The target is an AA1-like domain-containing protein from Pleosporales: MRFSTALVSLAATLPLVSAVDFNSFNDPQCNGFQEHYHLNPNSKGNLADTRRSFLVNGAQAGCHLKFYTGLNQAPNDGSTLSFTTETDNECYWTSDNRQFRSFGFYCP

The starting binder is a nanobody: DVQLVESGGGLVQPGGSLRLSCAASESTFSRRSYAWYRQGPGEQRELVAVINPIGSTMYADSVKGRFTISRDNAKNMVYLLMSNLRPEDTAVYYCNRFGGTPWGQGTQVTVSS

A model of the two together, with the target as the first chain:
Amino acid sequence: MRFSTALVSLAATLPLVSAVDFNSFNDPQCNGFQEHYHLNPNSKGNLADTRRSFLVNGAQAGCHLKFYTGLNQAPNDGSTLSFTTETDNECYWTSDNRQFRSFGFYCP
Amino acid sequence: DVQLVESGGGLVQPGGSLRLSCAASESTFSRRSYAWYRQGPGEQRELVAVINPIGSTMYADSVKGRFTISRDNAKNMVYLLMSNLRPEDTAVYYCNRFGGTPWGQGTQVTVSS
């Protein structure tokens, strides 16, 4: 009897996705005052103040970040900024210099 | 390997229009930011326009309202549409990843009567 039960280890359920790291910036093109964020998968939150641009510095394949102009992910419509997190050192902003106040990190 | 190839430069009269093209041969094109730069005679290279992976843009003050950067992710192309050209727009125009190196050959734009 050797096979019994050892293979039901919870270690076989290794997490597929890790945290993302990004910086928020006051000005477009990742200029000006910045703050660092470290987010677990599928987490949401508010930015400390309005921010205009974002840079991923801890990429995570298969996920995306979404930024909202209001607090608490509002509104969730065409006024958001959304991008995949697969590429480090790319800066994201909108052409109209839109300001954002909250975020969500979404992973399948 | 050649990553970026600029084309579309030429001689044009003041007030005219010209469209520059940049062919990129990299698999990550759709996830990268690209920019047009220019260097006039005896001048330093300067940023003209930048476009990020989602199509958002920023322009140098000297070209706002006259130049349009765009991209086609299906063709891996970046474009610069230049309108109402002036003699001071005369330069070699370069395409590159935003903040990237090295530089290609560029394409010459000459605005002259």

The site comprises the target's strand residues Leu81 to Thr84 and Glu90 to Tyr92, with loop residues Gln29 to Asn31, Glu86 to Asp88 and Trp93 to Ser95. The binder's CDR1 loop faces Glu86, Thr87 and Glu90, while CDR2 lies along Tyr92 to Ser95 and reaches Pro28 and Gln29. Numbering is sequential, without an antibody scheme.

Every structure here is a computer model, and every effect on binding is predicted from those models rather than measured. Each trial edits the running best, initially the starting design, and only improvements are carried forward.

## Trial 1: I54M, M58F

The binder bearing I54M and M58F is predicted to engage the target far less tightly than the running best. In CDR2, Ile54 rests against the target's Tyr92, and Met58 against Pro28, Gln29 and Trp93. The variant has no reliable pose, so we can only suspect that a longer chain or rigid ring fits poorly.

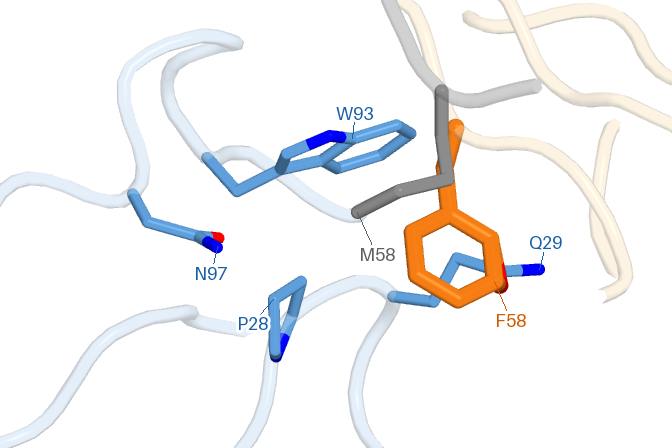
M58F near the target's Pro28, Gln29 and Trp93, with the old side chain gray, the new one orange and target residues blue. In every panel, a dashed line is a polar contact in that particular model; only those that persist from model to model count as bonds in the text.

## Trial 2: R31K, S33H, M58L

Predicted binding under R31K, S33H and M58L is severely impaired. In CDR1, Arg31 hydrogen-bonds to the target's Thr87, and Ser33 holds Glu90 through both backbone and side chain. Histidine might crowd Glu90, but the variant's placement is uncertain, and either other edit could contribute.

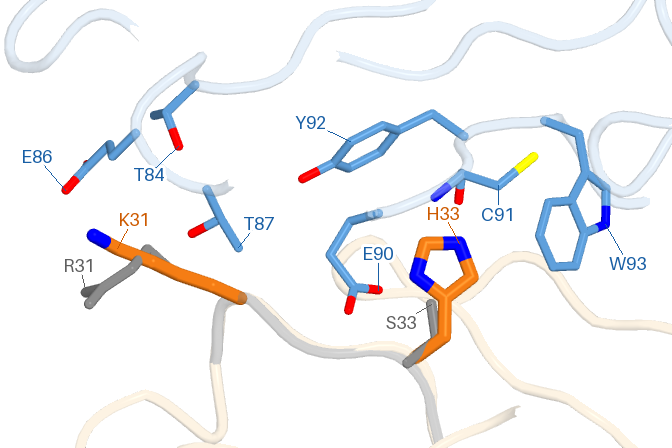
S33H and R31K overlaid on the earlier pose, near the target's Glu86, Thr87 and Glu90.

## Trial 3: S33D, V50N

Adding S33D and V50N should make binding much weaker. Aspartate would put a negative charge beside the target's Glu90, and asparagine a polar amide where CDR2's Val50 meets Trp93. Repulsion is plausible, though no dependable pose confirms it.

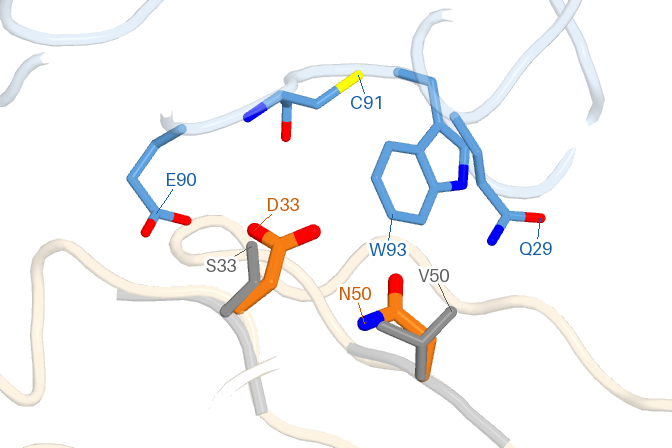
S33D and V50N overlaid on the earlier pose, near the target's Glu90 and Trp93.

## Trial 4: I54P, T57I, M58S

Modeling suggests that with I54P, T57I and M58S the binder loses affinity. Its Thr57 bonds to the target's Trp93 and Ser95 through the backbone, and to Ser95 through a hydroxyl that isoleucine lacks. Proline could also distort CDR2, and Ser58 offers less packing surface. The new contacts are unresolved.

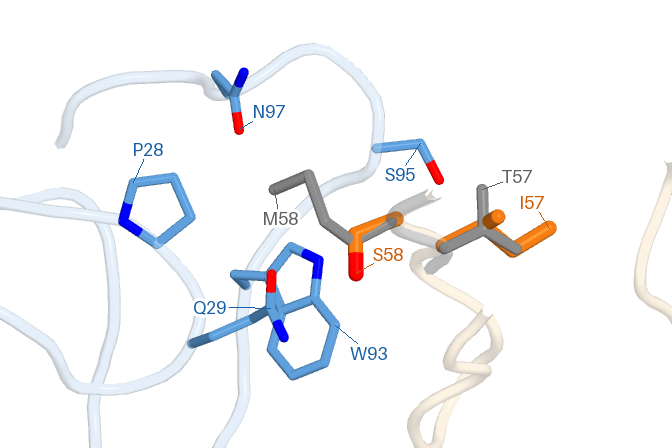
M58S and T57I overlaid on the earlier pose, near the target's Gln29, Trp93 and Ser95.

## Trial 5: S33D, S56Q

With S33D and S56Q, the binder is expected to hold the target far less tightly. Its Ser56 bonds to the backbone of the target's Trp93 and nestles against Trp93 and Thr94. Glutamine may be too long here, although Asp33 is again a suspect and no convincing pose emerges.

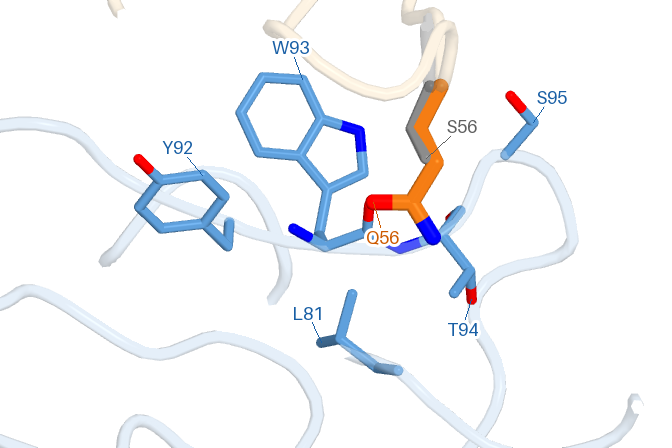
S56Q overlaid on the earlier pose, near the target's Trp93 and Thr94.

## Trial 6: V50S, I54V

Computed binding under V50S and I54V is greatly improved. Ser50 gains a hydrogen bond to the target's Gln29, where valine offered only packing against Trp93. Val54 keeps the Tyr92 contact with a smaller side chain. The new bond is an attractive explanation, but neither edit is tested alone. This becomes the running best.

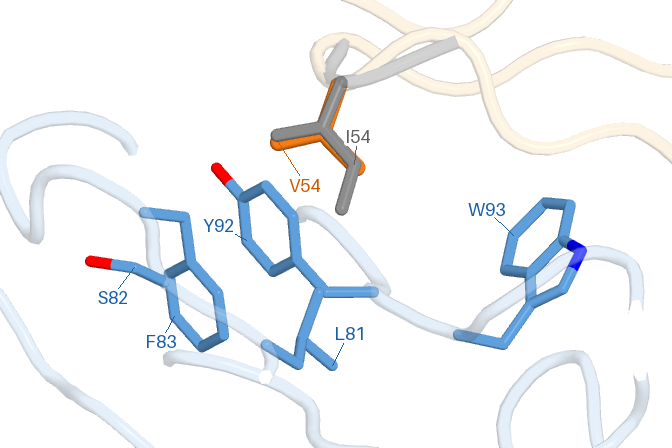
I54V beside the target's Phe83 and Tyr92.

## Trial 7: R31T, T57Y

Introducing R31T and T57Y should weaken binding greatly. In the running best, Arg31 forms a salt bridge with the target's Glu86; threonine loses it but still bonds to Thr87. Tyr57 keeps the backbone bond to Ser95, while losing the side-chain bond there and the backbone bond to Trp93. New contacts between the binder's Ser56 and Ser95 apparently cannot compensate.

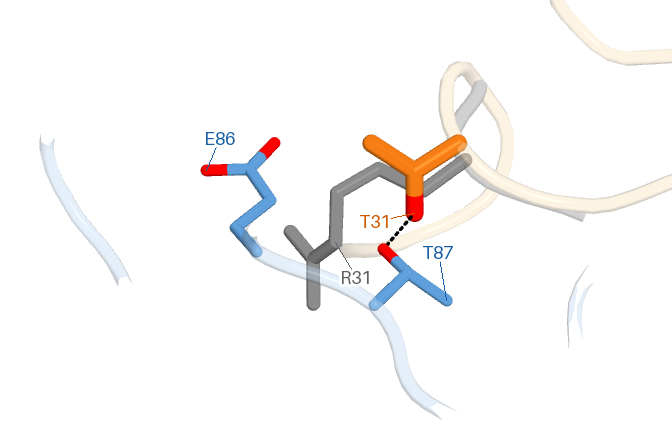
R31T beside the target's Glu86 and Thr87.

## Trial 8: R31T, R32M

With R31T and R32M, modeled affinity falls sharply. The binder's Arg32 pairs with the target's Glu90 and bonds to the backbone of Asp88. Removing both arginines leaves this acidic patch without its positive partners, which may be why the variant finds no settled position.

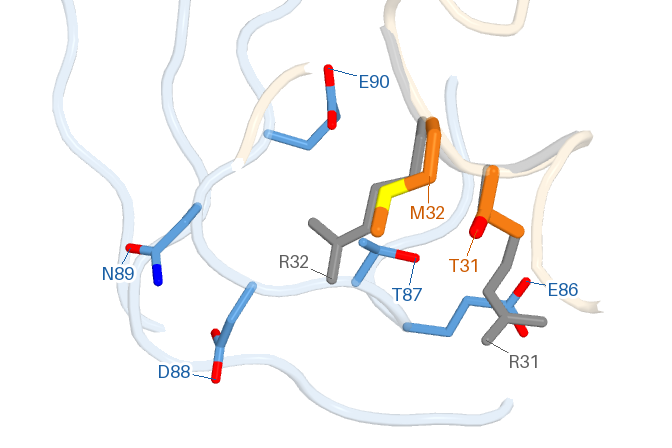
R31T and R32M overlaid on the earlier pose, near the target's Glu86, Asp88 and Glu90.

## Trial 9: R31L, M58A, G99R

The binder bearing R31L, M58A and G99R is predicted to engage the target more tightly. Leu31 lies against the target's Glu86 without arginine's polar bonds, and Ala58 retains Gln29 and Trp93 but lets go of Pro28. In CDR3, where Gly99 made no lasting contact, arginine bonds to Asn31 and to the backbone of Gln29 and Cys30.

That extra reach may outweigh the losses, and it appears the Glu86 salt bridge is dispensable in this combination. All three edits join the running best.

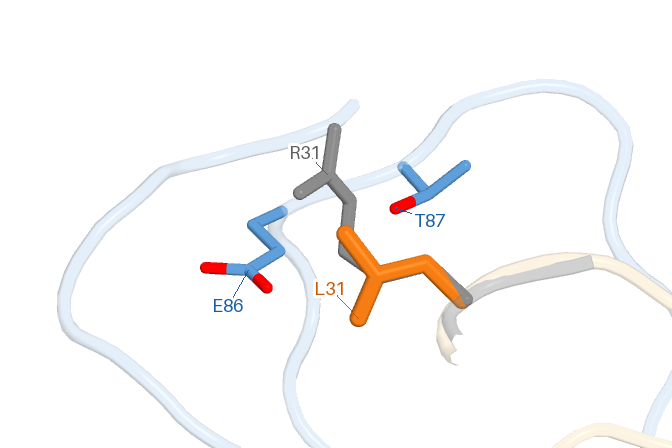
R31L beside the target's Glu86 and Thr87.

## Trial 10: S50T, T57M, F98G

Predicted binding under S50T, T57M and F98G is strongly impaired. Thr50 loses the bond to the target's Gln29, and Met57 keeps only its backbone bond to Ser95. Glycine removes the CDR3 ring that rested on Gln29 and Cys91. Arg99 also loses its bonds, suggesting that it depends on its surroundings for positioning.

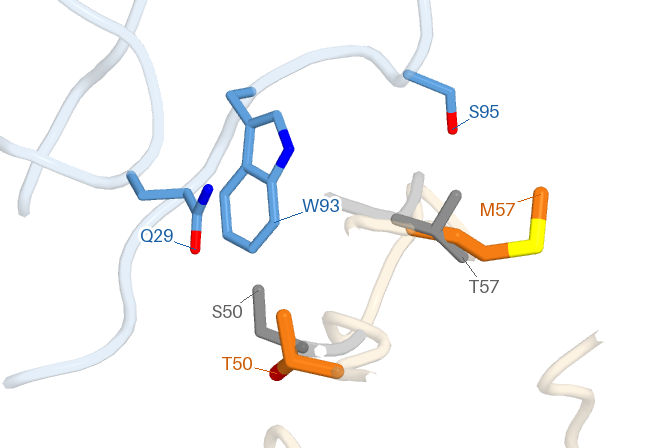
T57M and S50T near the target's Gln29, Trp93 and Ser95.

## Trial 11: P53I, G55Q

Adding P53I and G55Q should make binding weaker. In CDR2, Ile53 keeps proline's contact with the target's Tyr92 and adds Glu90, while Gln55, like glycine, only grazes Ser95. The binder's Arg32 slips off Thr87, so the added bulk may disturb CDR1.

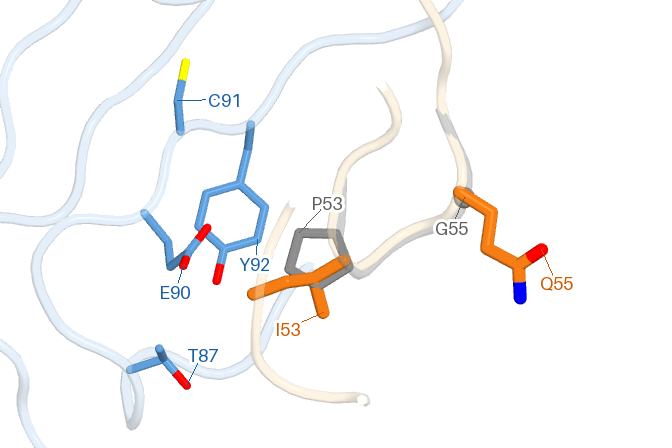
P53I and G55Q with the target's Glu90 and Tyr92.

## Trial 12: R32H, F98L

Modeling suggests that R32H and F98L cost the binder much of its affinity. His32 hydrogen-bonds to the target's Glu90 but loses the salt bridge and the contacts with Thr87 and Asp88, as suits a shorter, mostly neutral residue. Leu98 touches Trp93 instead of Gln29 and Cys91. Either change could account for the loss.

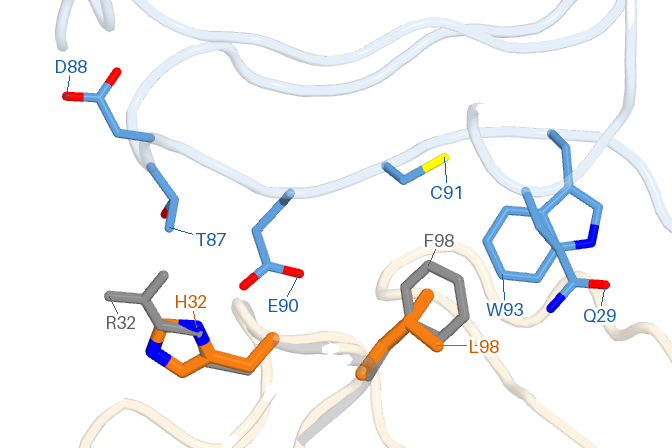
R32H and F98L near the target's Gln29, Glu90, Cys91 and Trp93.

## Trial 13: S56T, R99K

Carrying S56T and R99K, the binder is expected to grip far less tightly. Threonine adds a methyl group beside the target's Trp93 and Thr94. Lysine keeps the charge but lacks the branched array of donors that arginine offers Gln29 to Asn31. Both explanations are tentative, since the pose is unreliable.

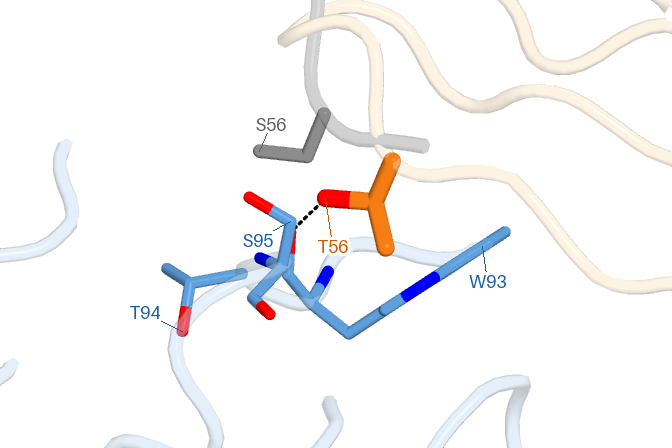
S56T beside the target's Trp93 and Thr94.

## Trial 14: P53A, G55D

Computed binding under P53A and G55D is improved. Ala53 only brushes the target's Tyr92, where proline packed against it, and Asp55 remains marginal to Ser95. These contacts do not explain the gain. Both edits are carried into the running best.

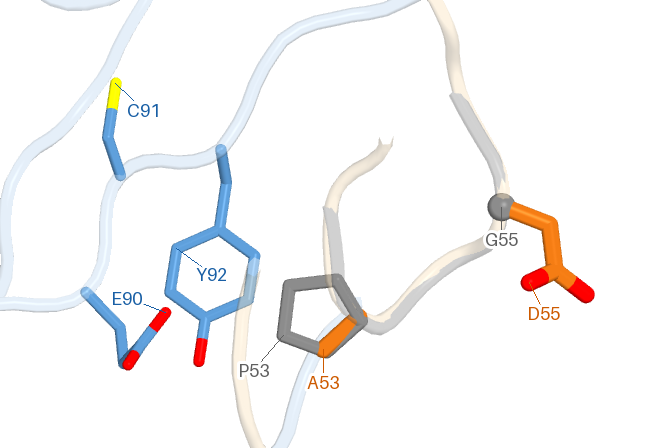
P53A and G55D with the target's Glu90, Cys91 and Tyr92.

## Trial 15: S50F, V54M

Introducing S50F and V54M should make binding much weaker. Phenylalanine cannot supply serine's bond to the target's Gln29 and may crowd Trp93. Methionine again lengthens the side chain facing Tyr92. Without a trustworthy pose, overfilling remains an inference.

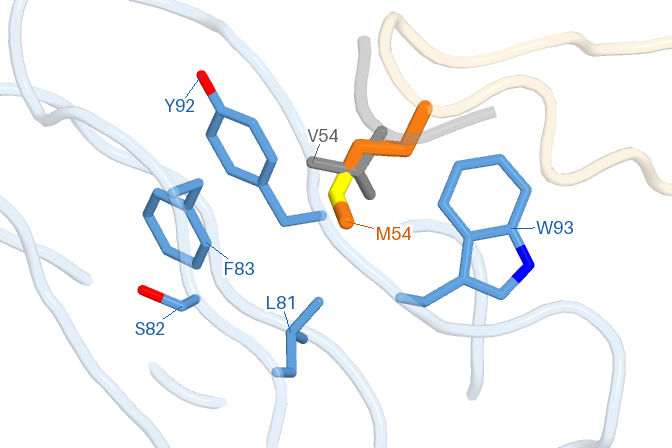
V54M near the target's Phe83 and Tyr92.

## Trial 16: S33G, V54R, S56T

With S33G, V54R and S56T, modeled affinity drops steeply. Glycine removes the hydroxyl that holds the target's Glu90, arginine replaces a compact hydrophobic contact at Tyr92, and threonine adds bulk beside Trp93. The variant cannot be placed with confidence, and the effects cannot be separated.

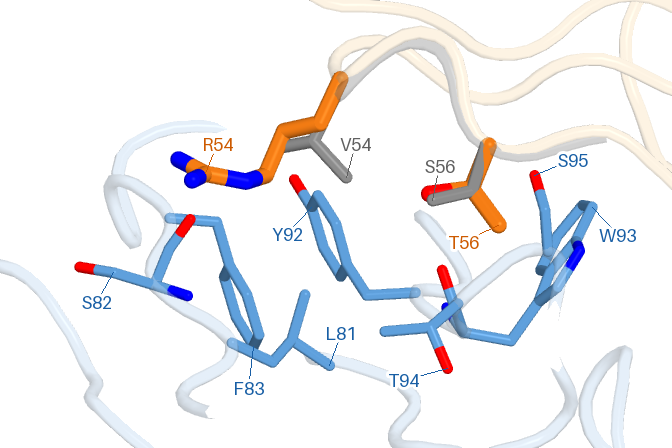
V54R and S56T overlaid on the earlier pose, near the target's Tyr92, Trp93 and Thr94.

## What the target wants

The overall best is the design from trial 14: DVQLVESGGGLVQPGGSLRLSCAASESTFSLRSYAWYRQGPGEQRELVASINAVDSTAYADSVKGRFTISRDNAKNMVYLLMSNLRPEDTAVYYCNRFRGTPWGQGTQVTVSS

It carries R31L, V50S, P53A, I54V, G55D, M58A and G99R. Its interface is modeled with confidence, and it is predicted to bind far better than the starting design.

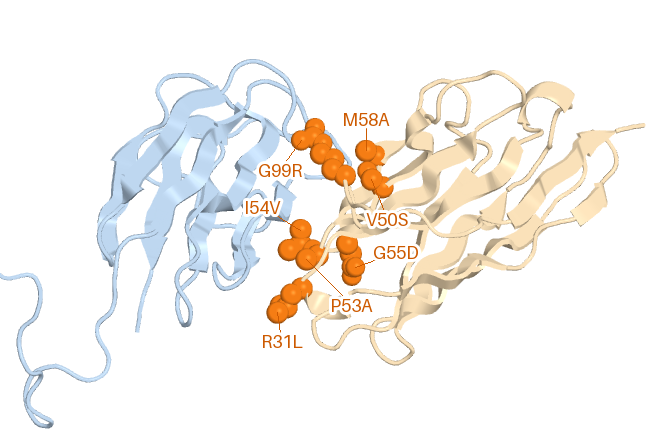
The final complex, with the target pale blue, the binder pale orange and side chains changed from the start as orange spheres.

Because edits always come in groups, preferences at single positions are inferences. At the target's Glu90, the predictions favor the binder's Arg32 for charge pairing and Ser33 for hydrogen bonding, while position 31 tolerates leucine against Glu86 and Thr87.

Along the target's Tyr92 to Ser95, they favor compact CDR2 residues: valine at 54 and alanine at 58 for packing, and Ser56 and Thr57 for hydrogen bonds, alongside the unedited Asn52. Alanine at 53 and aspartate at 55 are favored together, for reasons that remain unclear. At the target's Gln29 to Asn31, the preferred partners are the small hydroxyl of Ser50, the ring of Phe98 and the long donor side chain of Arg99.

The predictions argue against a negative charge at binder position 33, larger side chains at 50, 54, 56 and 57, and giving up Arg32 or Phe98. Even conservative swaps, such as serine to threonine or arginine to lysine, call for caution at this site.